Scientist: The target is a DUF2267 domain-containing protein from Micromonospora, and the binder is a 64-residue minibinder.
Target sequence: MEYEQMIATVRQRADLGENEAVRSVQAVLSVLGERLAGQEADNLAAQLPERLNTSVTRNPQGRRWDIGDFLKHVGDREQVANADQVRLHAQAVLRTVAEALNDDERHDLLAQLPGGIIDLFGVPTPRG
Starting binder sequence: QDFDLDDPDDEAELGRRAKAYGSYIIRKIRAGEPVSAKRMRSHDYYLDLWGEARRRRREREARQ

The two are predicted to dock like this:
């Protein structure tokens, strides 16, 4: 999935303007990168378009954030105070990121996140 | 069960357990089926211990 396609998808899912969508994407990737241990964050970044892979912030030890901590930090970084809006933004971004990964890489990433964050990704089901 | 978070064999076992429970949760969500609170707690428990074990290992390596 290319950069422009990812941004357009997030705009549609979260009903955001372009600048807001870029900010939300950058915030979520940054927080997700810090939640992951260093190698997992590197693996995620390597699968993203180059314009987005630098948004994945590293923490060598990984933060031990649950879903509540995760969403609080997303809101702080995207400068959005409304918790329901932050959850909507995070869900839109995480689902879009999950769709950009191949099945094995998506599974490996999701399996290494707390259950509350896995749920927020909303693992895609086959459409039929 | 007692884990030695400084033992590399226990670190590997914790990783394996965390990933196995994570895979189970993903499979249930994909199938539209509920995940029991016990399974969610088990996943989060092993994931947390595995994270701490890796943190300790990286700190030891940084001091060498």
């Amino acid at each position: 999935m290319e950069y422009e396609q990812m941004i357009a998808t997030v705009r549609q899912r979260a009903d955001l303007g372009e600048n807001e969508a870029v900010r939300s994407v950058q915030a979520v990737l940054s927080v997700l990168g810090e939640r992951l241990a260093g190698q997992e964050a590197d693996n995620l970044a390597a699968q993203l378009p180059e314009r987005l892979n630098t948004s994945v912030t590293r923490n060598p030890q990984g933060r031990r954030w649950d879903i509540g901590d995760f969403l609080k930090h997303v809101g702080d970084r995207e400068q959005v105070a409304n918790a329901d809006q932050v959850r909507l933004h995070a869900q839109a971004v995480l689902r879009t990121v999950a769709e950009a990964l191949n099945d094995d890489e998506r599974h490996d990433l999701l399996a290494q996140l707390p259950g509350g964050i896995i749920d927020l990704f909303g693992v895609p089901t086959p459409r039929g | 069960q007692d884990f030695d978070l400084d033992d590399p064999d226990d670190e590997a076992e914790l990783g394996r357990r965390a990933k196995a429970y994570g895979s189970y949760i993903i499979r249930k969500i994909r199938a539209g089926e509920p995940v029991s609170a016990k399974r969610m707690r088990s996943h989060d428990y092993y994931l947390d211990l595995w994270g701490e074990a890796r943190r300790r290992r990286r700190e030891r390596e940084a001091r060498q």
The structures here are computed, and so is every gain, loss or tie in binding; none of it is measured. Could you give me your best estimate of whether I29V/G51Q, on the binder's first and second helices, strengthens, weakens or preserves binding to the target?

Colleague: Strengthens, by this estimate, so the baseline now carries V29 and Q51. I29 packs on the target's I118, D119 and V123, while the smaller V29 keeps only D119. R30 next door also loses its packing on V123. On the second helix, G51 has no side chain to offer and makes no steady contact, whereas Q51 hydrogen-bonds to the target's R35. That new polar contact may outweigh the lost packing, but the edits come together, so neither can be credited alone.

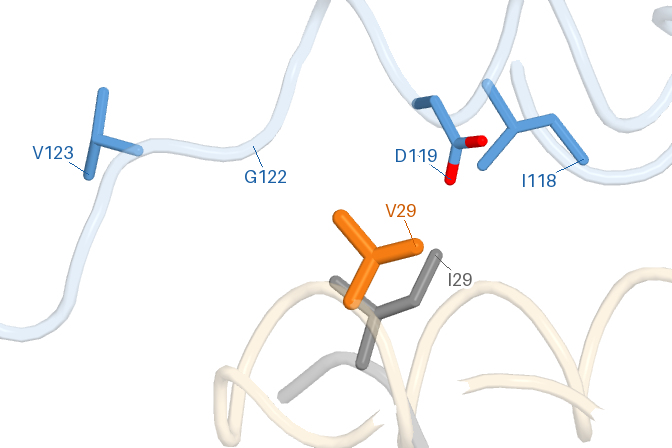
Close-up of I29V, with the old side chain in gray, the new one in orange and the target's I118, D119, G122 and V123 in blue. Each close-up shows one of several predicted models, with close polar atoms joined by dashes; the discussion ignores those that don't recur across predictions.

Scientist: With respect to the target, does the D9A/R58E variant of the binder bind more tightly than the baseline? D9 is on helix 1 and R58 is towards the end of helix 2.

Colleague: No, predicted binding is essentially unchanged, and the baseline stays as it is. D9 makes no steady contact with the target, and neither does A9. R58 has only a marginal contact with the target's P60 and Q61, and E58 keeps a similarly slight one with P60. K19 loses its packing on the target's Q112, apparently at little cost. Reversing the charge at 58 probably matters little here because the arginine is hardly engaged in this baseline.

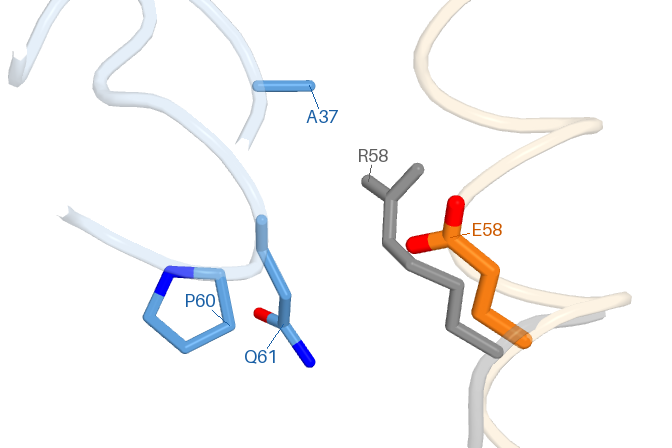
Close-up of R58E, with the target's A37, P60 and Q61.

Scientist: Would the I25N/L47Q/E52S variant bind the target weaker than the baseline, or stronger? That is one edit on helix 1 and the others on helix 2.

Colleague: Weaker, most likely, and by a large margin, so the baseline is kept. I25 packs on the target's I118, and L47 packs on Q112, L113 and P114. E52 packs on the target's R64 and forms a salt bridge with it. With N25, Q47 and S52, the prediction no longer places the binder reliably, so there are no new contacts to read. The likely problem is that polar side chains replace greasy ones while a useful negative charge disappears, though the edits can't be separated.

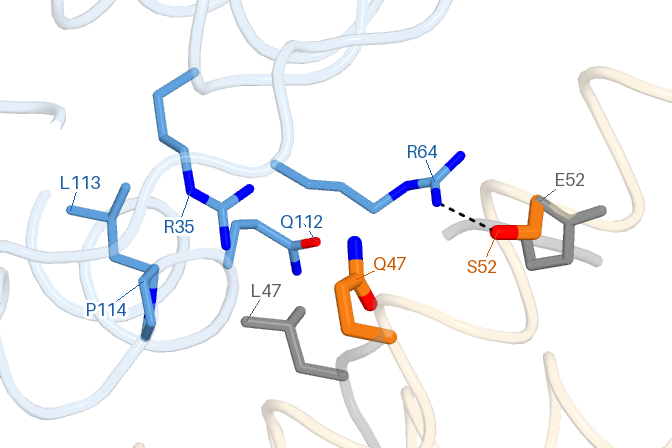
Close-up of L47Q and E52S, with the target's R35, R64, Q112, L113 and P114.

Scientist: Say whether E52Y/R54V, both on helix 2, hurts or helps the binder's binding to the target.

Colleague: Hurts, and the predicted drop is large; the baseline doesn't move. E52 pairs with the target's R64, and R54 pairs with E40. Y52 and V54 are both uncharged, and neither makes a steady contact. K19 trades its packing on Q112 for a salt bridge with the target's D108, which evidently doesn't make up the difference. Losing matched charges at both places is the likely reason, but this variant doesn't say which loss counts for more.

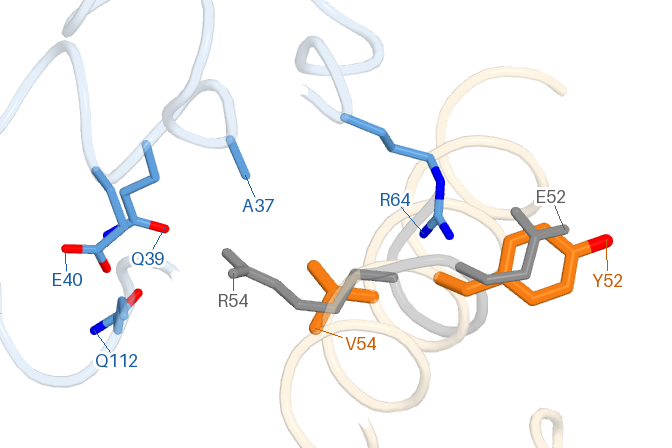
Close-up of R54V and E52Y, with the target's A37, Q39, E40, R64 and Q112.

Scientist: Is it true that I26V/L47Y, one edit on each helix, would leave binding to the target unaffected?

Colleague: No, binding would drop sharply, by this prediction, and the edits are not carried forward. I26 packs on the target's H107, L110 and A111, and L47 on Q112, L113 and P114. The variant has no dependable predicted arrangement on the target, so what V26 and Y47 would touch is unknown. I26V is a small trim of a nonpolar side chain, while L47Y brings in a larger ring with a polar hydroxyl. The second is the bigger change and perhaps the more disruptive, but the pair doesn't prove it.

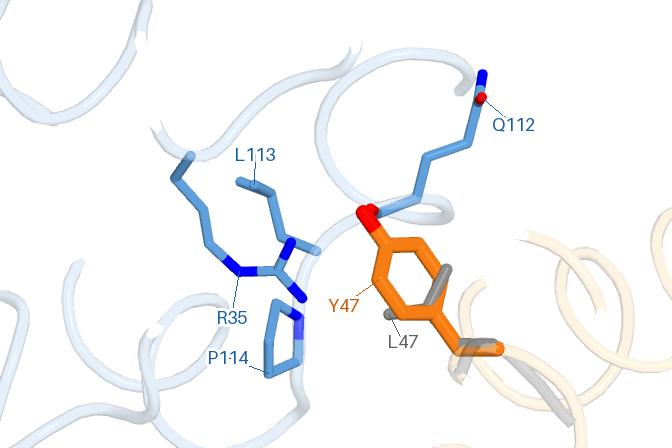
Close-up of L47Y, with the variant laid onto the earlier design's pose and the target's R35, Q112, L113 and P114 drawn.

Scientist: Could you give me your best estimate of whether V35I/L47Y strengthens, weakens or preserves binding to the target? V35 sits in the loop between the helices.

Colleague: Weakens, by this estimate, and again by a lot, so the baseline stands. V35 makes no steady contact with the target, and V35I only adds a little nonpolar bulk. L47 is the one with contacts to lose, on Q112, L113 and P114, and once more the binder can't be placed with confidence. Since Y47 is what this variant shares with the previous one, it is the natural suspect: tyrosine may be too large or too polar for leucine's place. It hasn't been tried alone, though.

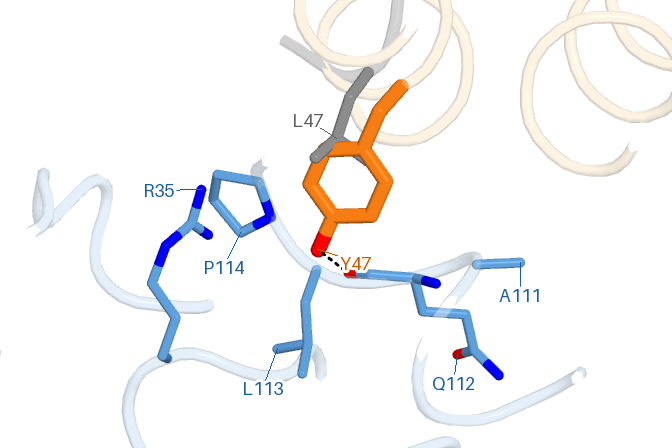
Close-up of L47Y, with the target's R35, A111, Q112, L113 and P114.

Scientist: With respect to the target, does the A31M/H43Q/R54F variant bind more tightly than the baseline? A31 is on helix 1, the others on helix 2.

Colleague: No; predicted binding is far weaker, and the baseline is unchanged. A31 makes no steady contact. H43 hydrogen-bonds to the backbone of the target's L113 and packs on P114, and R54 holds its salt bridge with E40. The variant yields no trustworthy placement. F54 can't replace a positive charge, and Q43 has no aromatic ring, so either could contribute. M31 can't be cleared either, since it adds bulk.

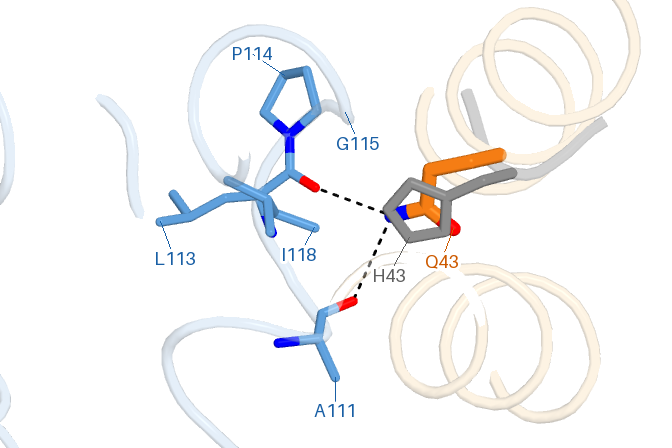
Close-up of H43Q, with the target's A111, L113, P114, G115 and I118.

Scientist: Would the D48W/Q51W/R55L variant, all on helix 2, bind the target weaker than the baseline, or stronger?

Colleague: Weaker, most likely, with a large predicted loss; none of these edits is kept. D48 forms a salt bridge with the target's R64, and Q51 hydrogen-bonds to R35. R55 packs on Q61 but also puts its positive charge near that of R64. The prediction loses a reliable pose with W48, W51 and L55. Bulky tryptophans in place of small polar partners are a plausible cause, but the effects of the edits remain tangled.

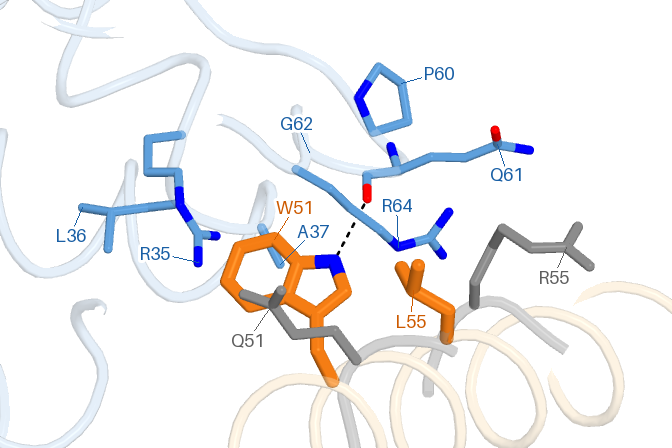
Close-up of Q51W and R55L, with the target's R35, L36, A37, P60, Q61, G62 and R64.

Scientist: Say whether R55A, on its own, hurts or helps the binder's binding to the target.

Colleague: Neither, as predicted; it is about level, and the baseline keeps R55. The arginine packs on the target's Q61, while A55 only grazes it. That lost packing may be offset by removing a positive charge from the neighbourhood of the target's R64. Because this edit stands alone, it shows that the long side chain at 55 is expected to be dispensable in this baseline.

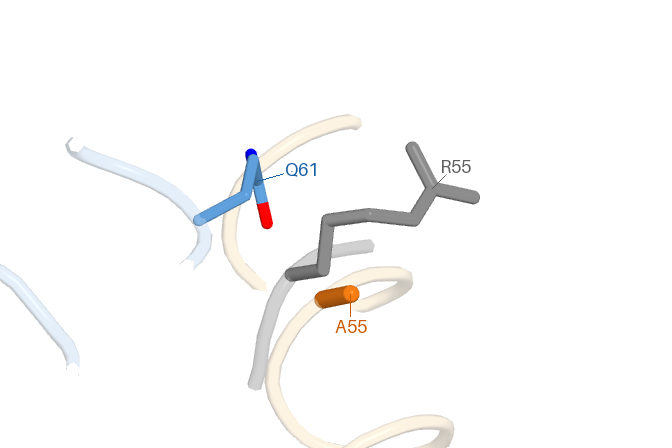
Close-up of R55A, with the target's Q61.

Scientist: Is it true that K19E/V29A/R54Y would leave binding to the target unaffected? K19 and V29 are on helix 1, R54 on helix 2.

Colleague: No, binding would drop a long way, according to the prediction, and the baseline remains. K19 packs on the target's Q112, V29 on D119, and R54 is paired with E40. No settled arrangement emerges for E19, A29 and Y54. Y54 lacks the positive charge that suits E40, and A29 has less surface to pack with. Both could matter, as could the reversed charge at 19.

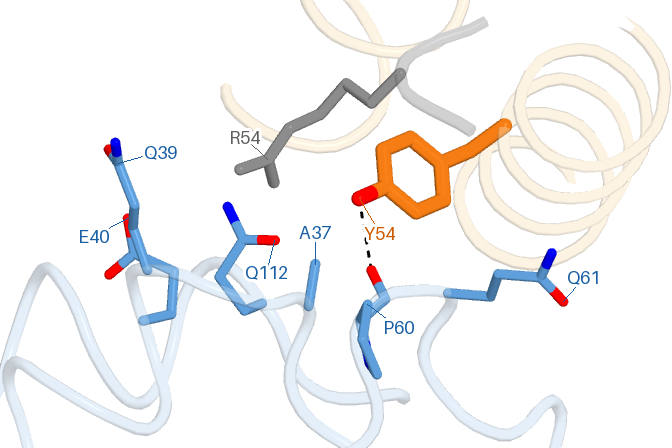
Close-up of R54Y, with the target's A37, Q39, E40, P60, Q61 and Q112.

Scientist: Could you give me your best estimate of whether D48N/E52K/R54I, all on helix 2, strengthens, weakens or preserves binding to the target?

Colleague: Weakens, by this estimate, and heavily; the baseline holds. D48 and E52 both form salt bridges with the target's R64, and R54 forms one with E40. N48 and I54 are neutral, and K52 would bring a positive charge towards an arginine. The binder again lacks a credible predicted position. Unpicking the charge pairing on this face is the likely trouble, without a way to rank the edits.

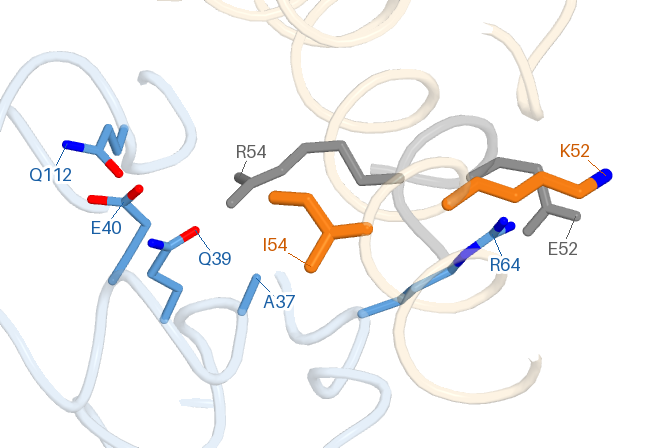
Close-up of R54I and E52K, with the target's A37, Q39, E40, R64 and Q112.

Scientist: With respect to the target, does the R54V variant, with nothing else changed, bind more tightly than the baseline?

Colleague: No; predicted binding is weaker, plainly though not drastically, so R54 stays. The salt bridge with the target's E40 goes, and V54 finds no steady contact of its own. K19 also loses its packing on Q112. This isolates the position: an uncharged valine probably fails because it can't answer E40's negative charge. It also suggests that R54V accounts for some of the damage in the E52Y/R54V variant.

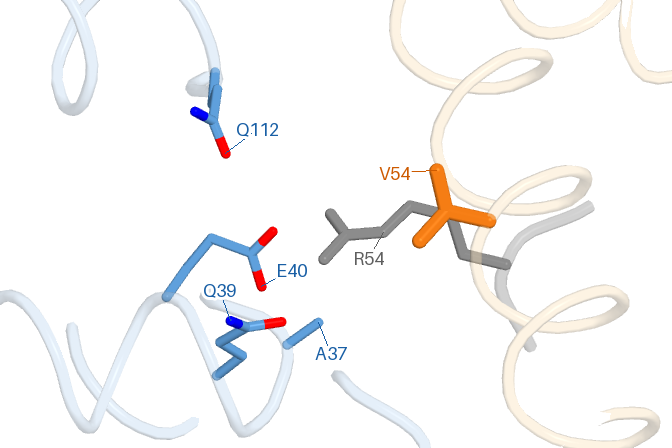
Close-up of R54V, with the target's A37, Q39, E40 and Q112.

Scientist: Would the A37E/H43Y/R55A variant, all on helix 2, bind the target weaker than the baseline, or stronger?

Colleague: Stronger, most likely, and all these edits join the baseline. Y43 keeps the hydrogen bond to the backbone of the target's L113 and adds one to the backbone of A111. It also packs on L113, P114, G115 and I118, where H43 reached only P114. Q51 gains a hydrogen bond to the backbone of Q112, and R54 one to Q112. In exchange, K19 and W50 lose their packing on Q112, and S23 its hydrogen bond to H107. E37 and A55 make no steady contact, so the larger aromatic ring at 43 is the likeliest source of the gain, though not a proven one.

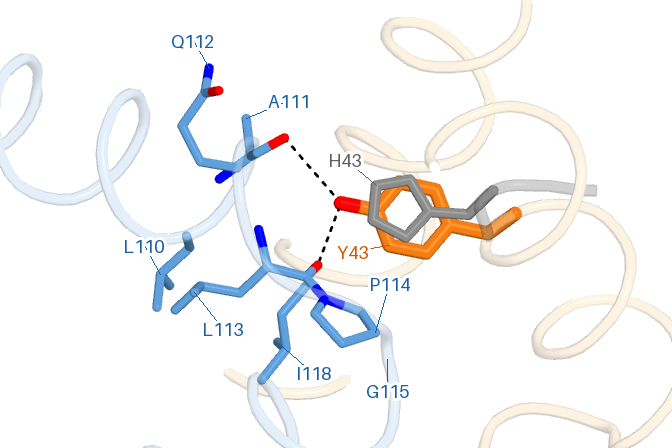
Close-up of H43Y, with the target's L110, A111, Q112, L113, P114, G115 and I118.

Scientist: Say whether Y43A, alone, hurts or helps the binder's binding to the target.

Colleague: Hurts, with a large predicted fall, and Y43 is retained. Alanine has neither the ring that packs on the target's L113, P114, G115 and I118 nor the hydroxyl needed for side-chain hydrogen bonds to the backbone of A111 and L113. The variant has no confident placement on the target. As a single edit, it points to Y43 as a residue this baseline leans on heavily.

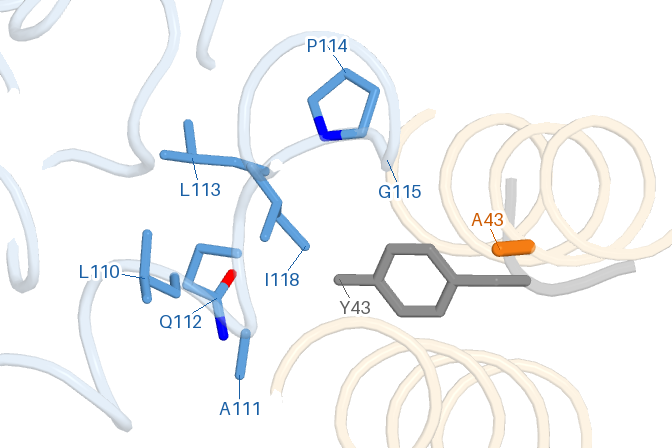
Close-up of Y43A, with the target's L110, A111, Q112, L113, P114, G115 and I118.

Scientist: Is it true that K19N, on helix 1, would leave binding to the target unaffected?

Colleague: No, binding would rise, by this prediction, and N19 enters the baseline. The contacts give little explanation. K19 has no steady contact in this baseline, and N19 makes none either. The listed gain is elsewhere: R58 now packs on the target's Q39. How an edit at 19 would bring that about isn't clear.

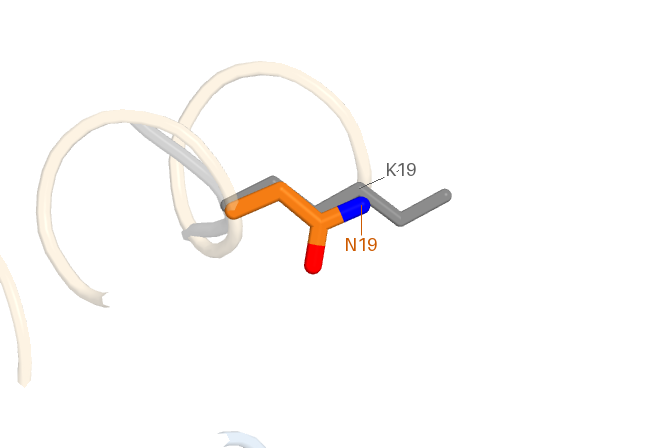
Close-up of K19N, where no target residue is close enough to be drawn.

Scientist: Could you give me your best estimate of whether L47F/R58G, both on helix 2, strengthens, weakens or preserves binding to the target?

Colleague: Weakens, by this estimate, by a wide margin, so the baseline is left alone. F47 still packs on the target's Q112, L113 and P114, as L47 does. R58 packs on and hydrogen-bonds to Q39 and forms a salt bridge with E40, all of which G58 gives up. Elsewhere, I25 loses I118, D44 loses its packing on P114, and Y43 loses its hydrogen bond to the backbone of A111. Removing R58's charged side chain is a likely contributor, but F47 may also be disturbing its surroundings.

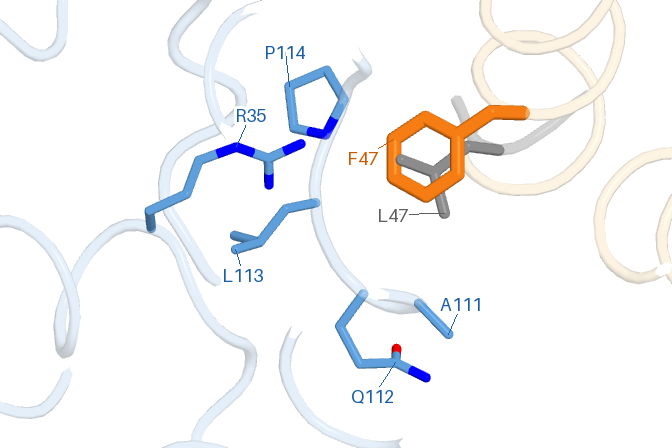
Close-up of L47F, with the target's R35, A111, Q112, L113 and P114.

Scientist: Which design is best overall, then?

Colleague: The one that took in K19N. Relative to the start it carries K19N/I29V/A37E/H43Y/G51Q/R55A, and its predicted binding is far stronger.
Final binder sequence: QDFDLDDPDDEAELGRRANAYGSYIIRKVRAGEPVSEKRMRSYDYYLDLWQEARARRREREARQ

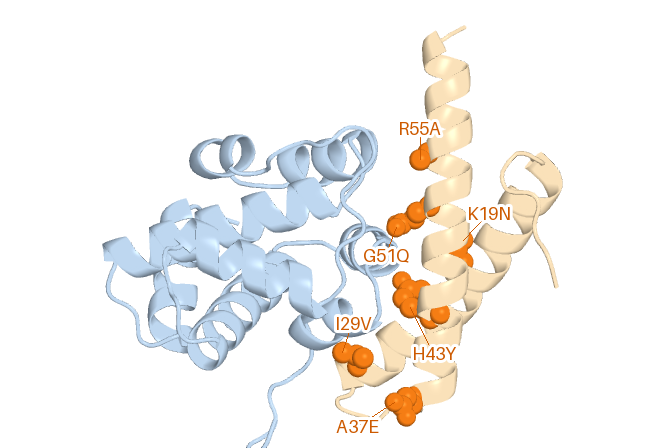
The whole final complex, with the target in pale blue, the binder in pale orange and the side chains that differ from the start as orange spheres.

Scientist: So what does this target want from a binder?

Colleague: The predictions favor a nonpolar strip flanked by matched charges. On helix 1, I25, I26 and V29 pack around the target's L110, A111, I118 and D119. Nonpolar side chains look suitable there, though the losses at these positions always came alongside other edits. On helix 2, position 43 favors tyrosine, which both packs and hydrogen-bonds; alanine there is predicted to be very costly. Position 47 favors leucine: glutamine, tyrosine and phenylalanine all appear in much weaker variants, always with company.

For charge, keep R54 facing the target's E40. Valine alone weakens predicted binding, and every other replacement sits in a poor combination. Acids at 48 and 52 suit R64, and Q51 suits R35 and the backbone of Q112, with less certainty because none was tested alone. R58 depends on context: swapping it cost little while it was barely engaged, but it looks more valuable once it reaches Q39 and E40.

Position 55 tolerates alanine, and position 19 favors asparagine over lysine for reasons the contacts don't show. What to avoid, then, is polar or oversized side chains at 47, loss of the ring at 43, and neutral or wrongly charged residues opposite E40 and R64.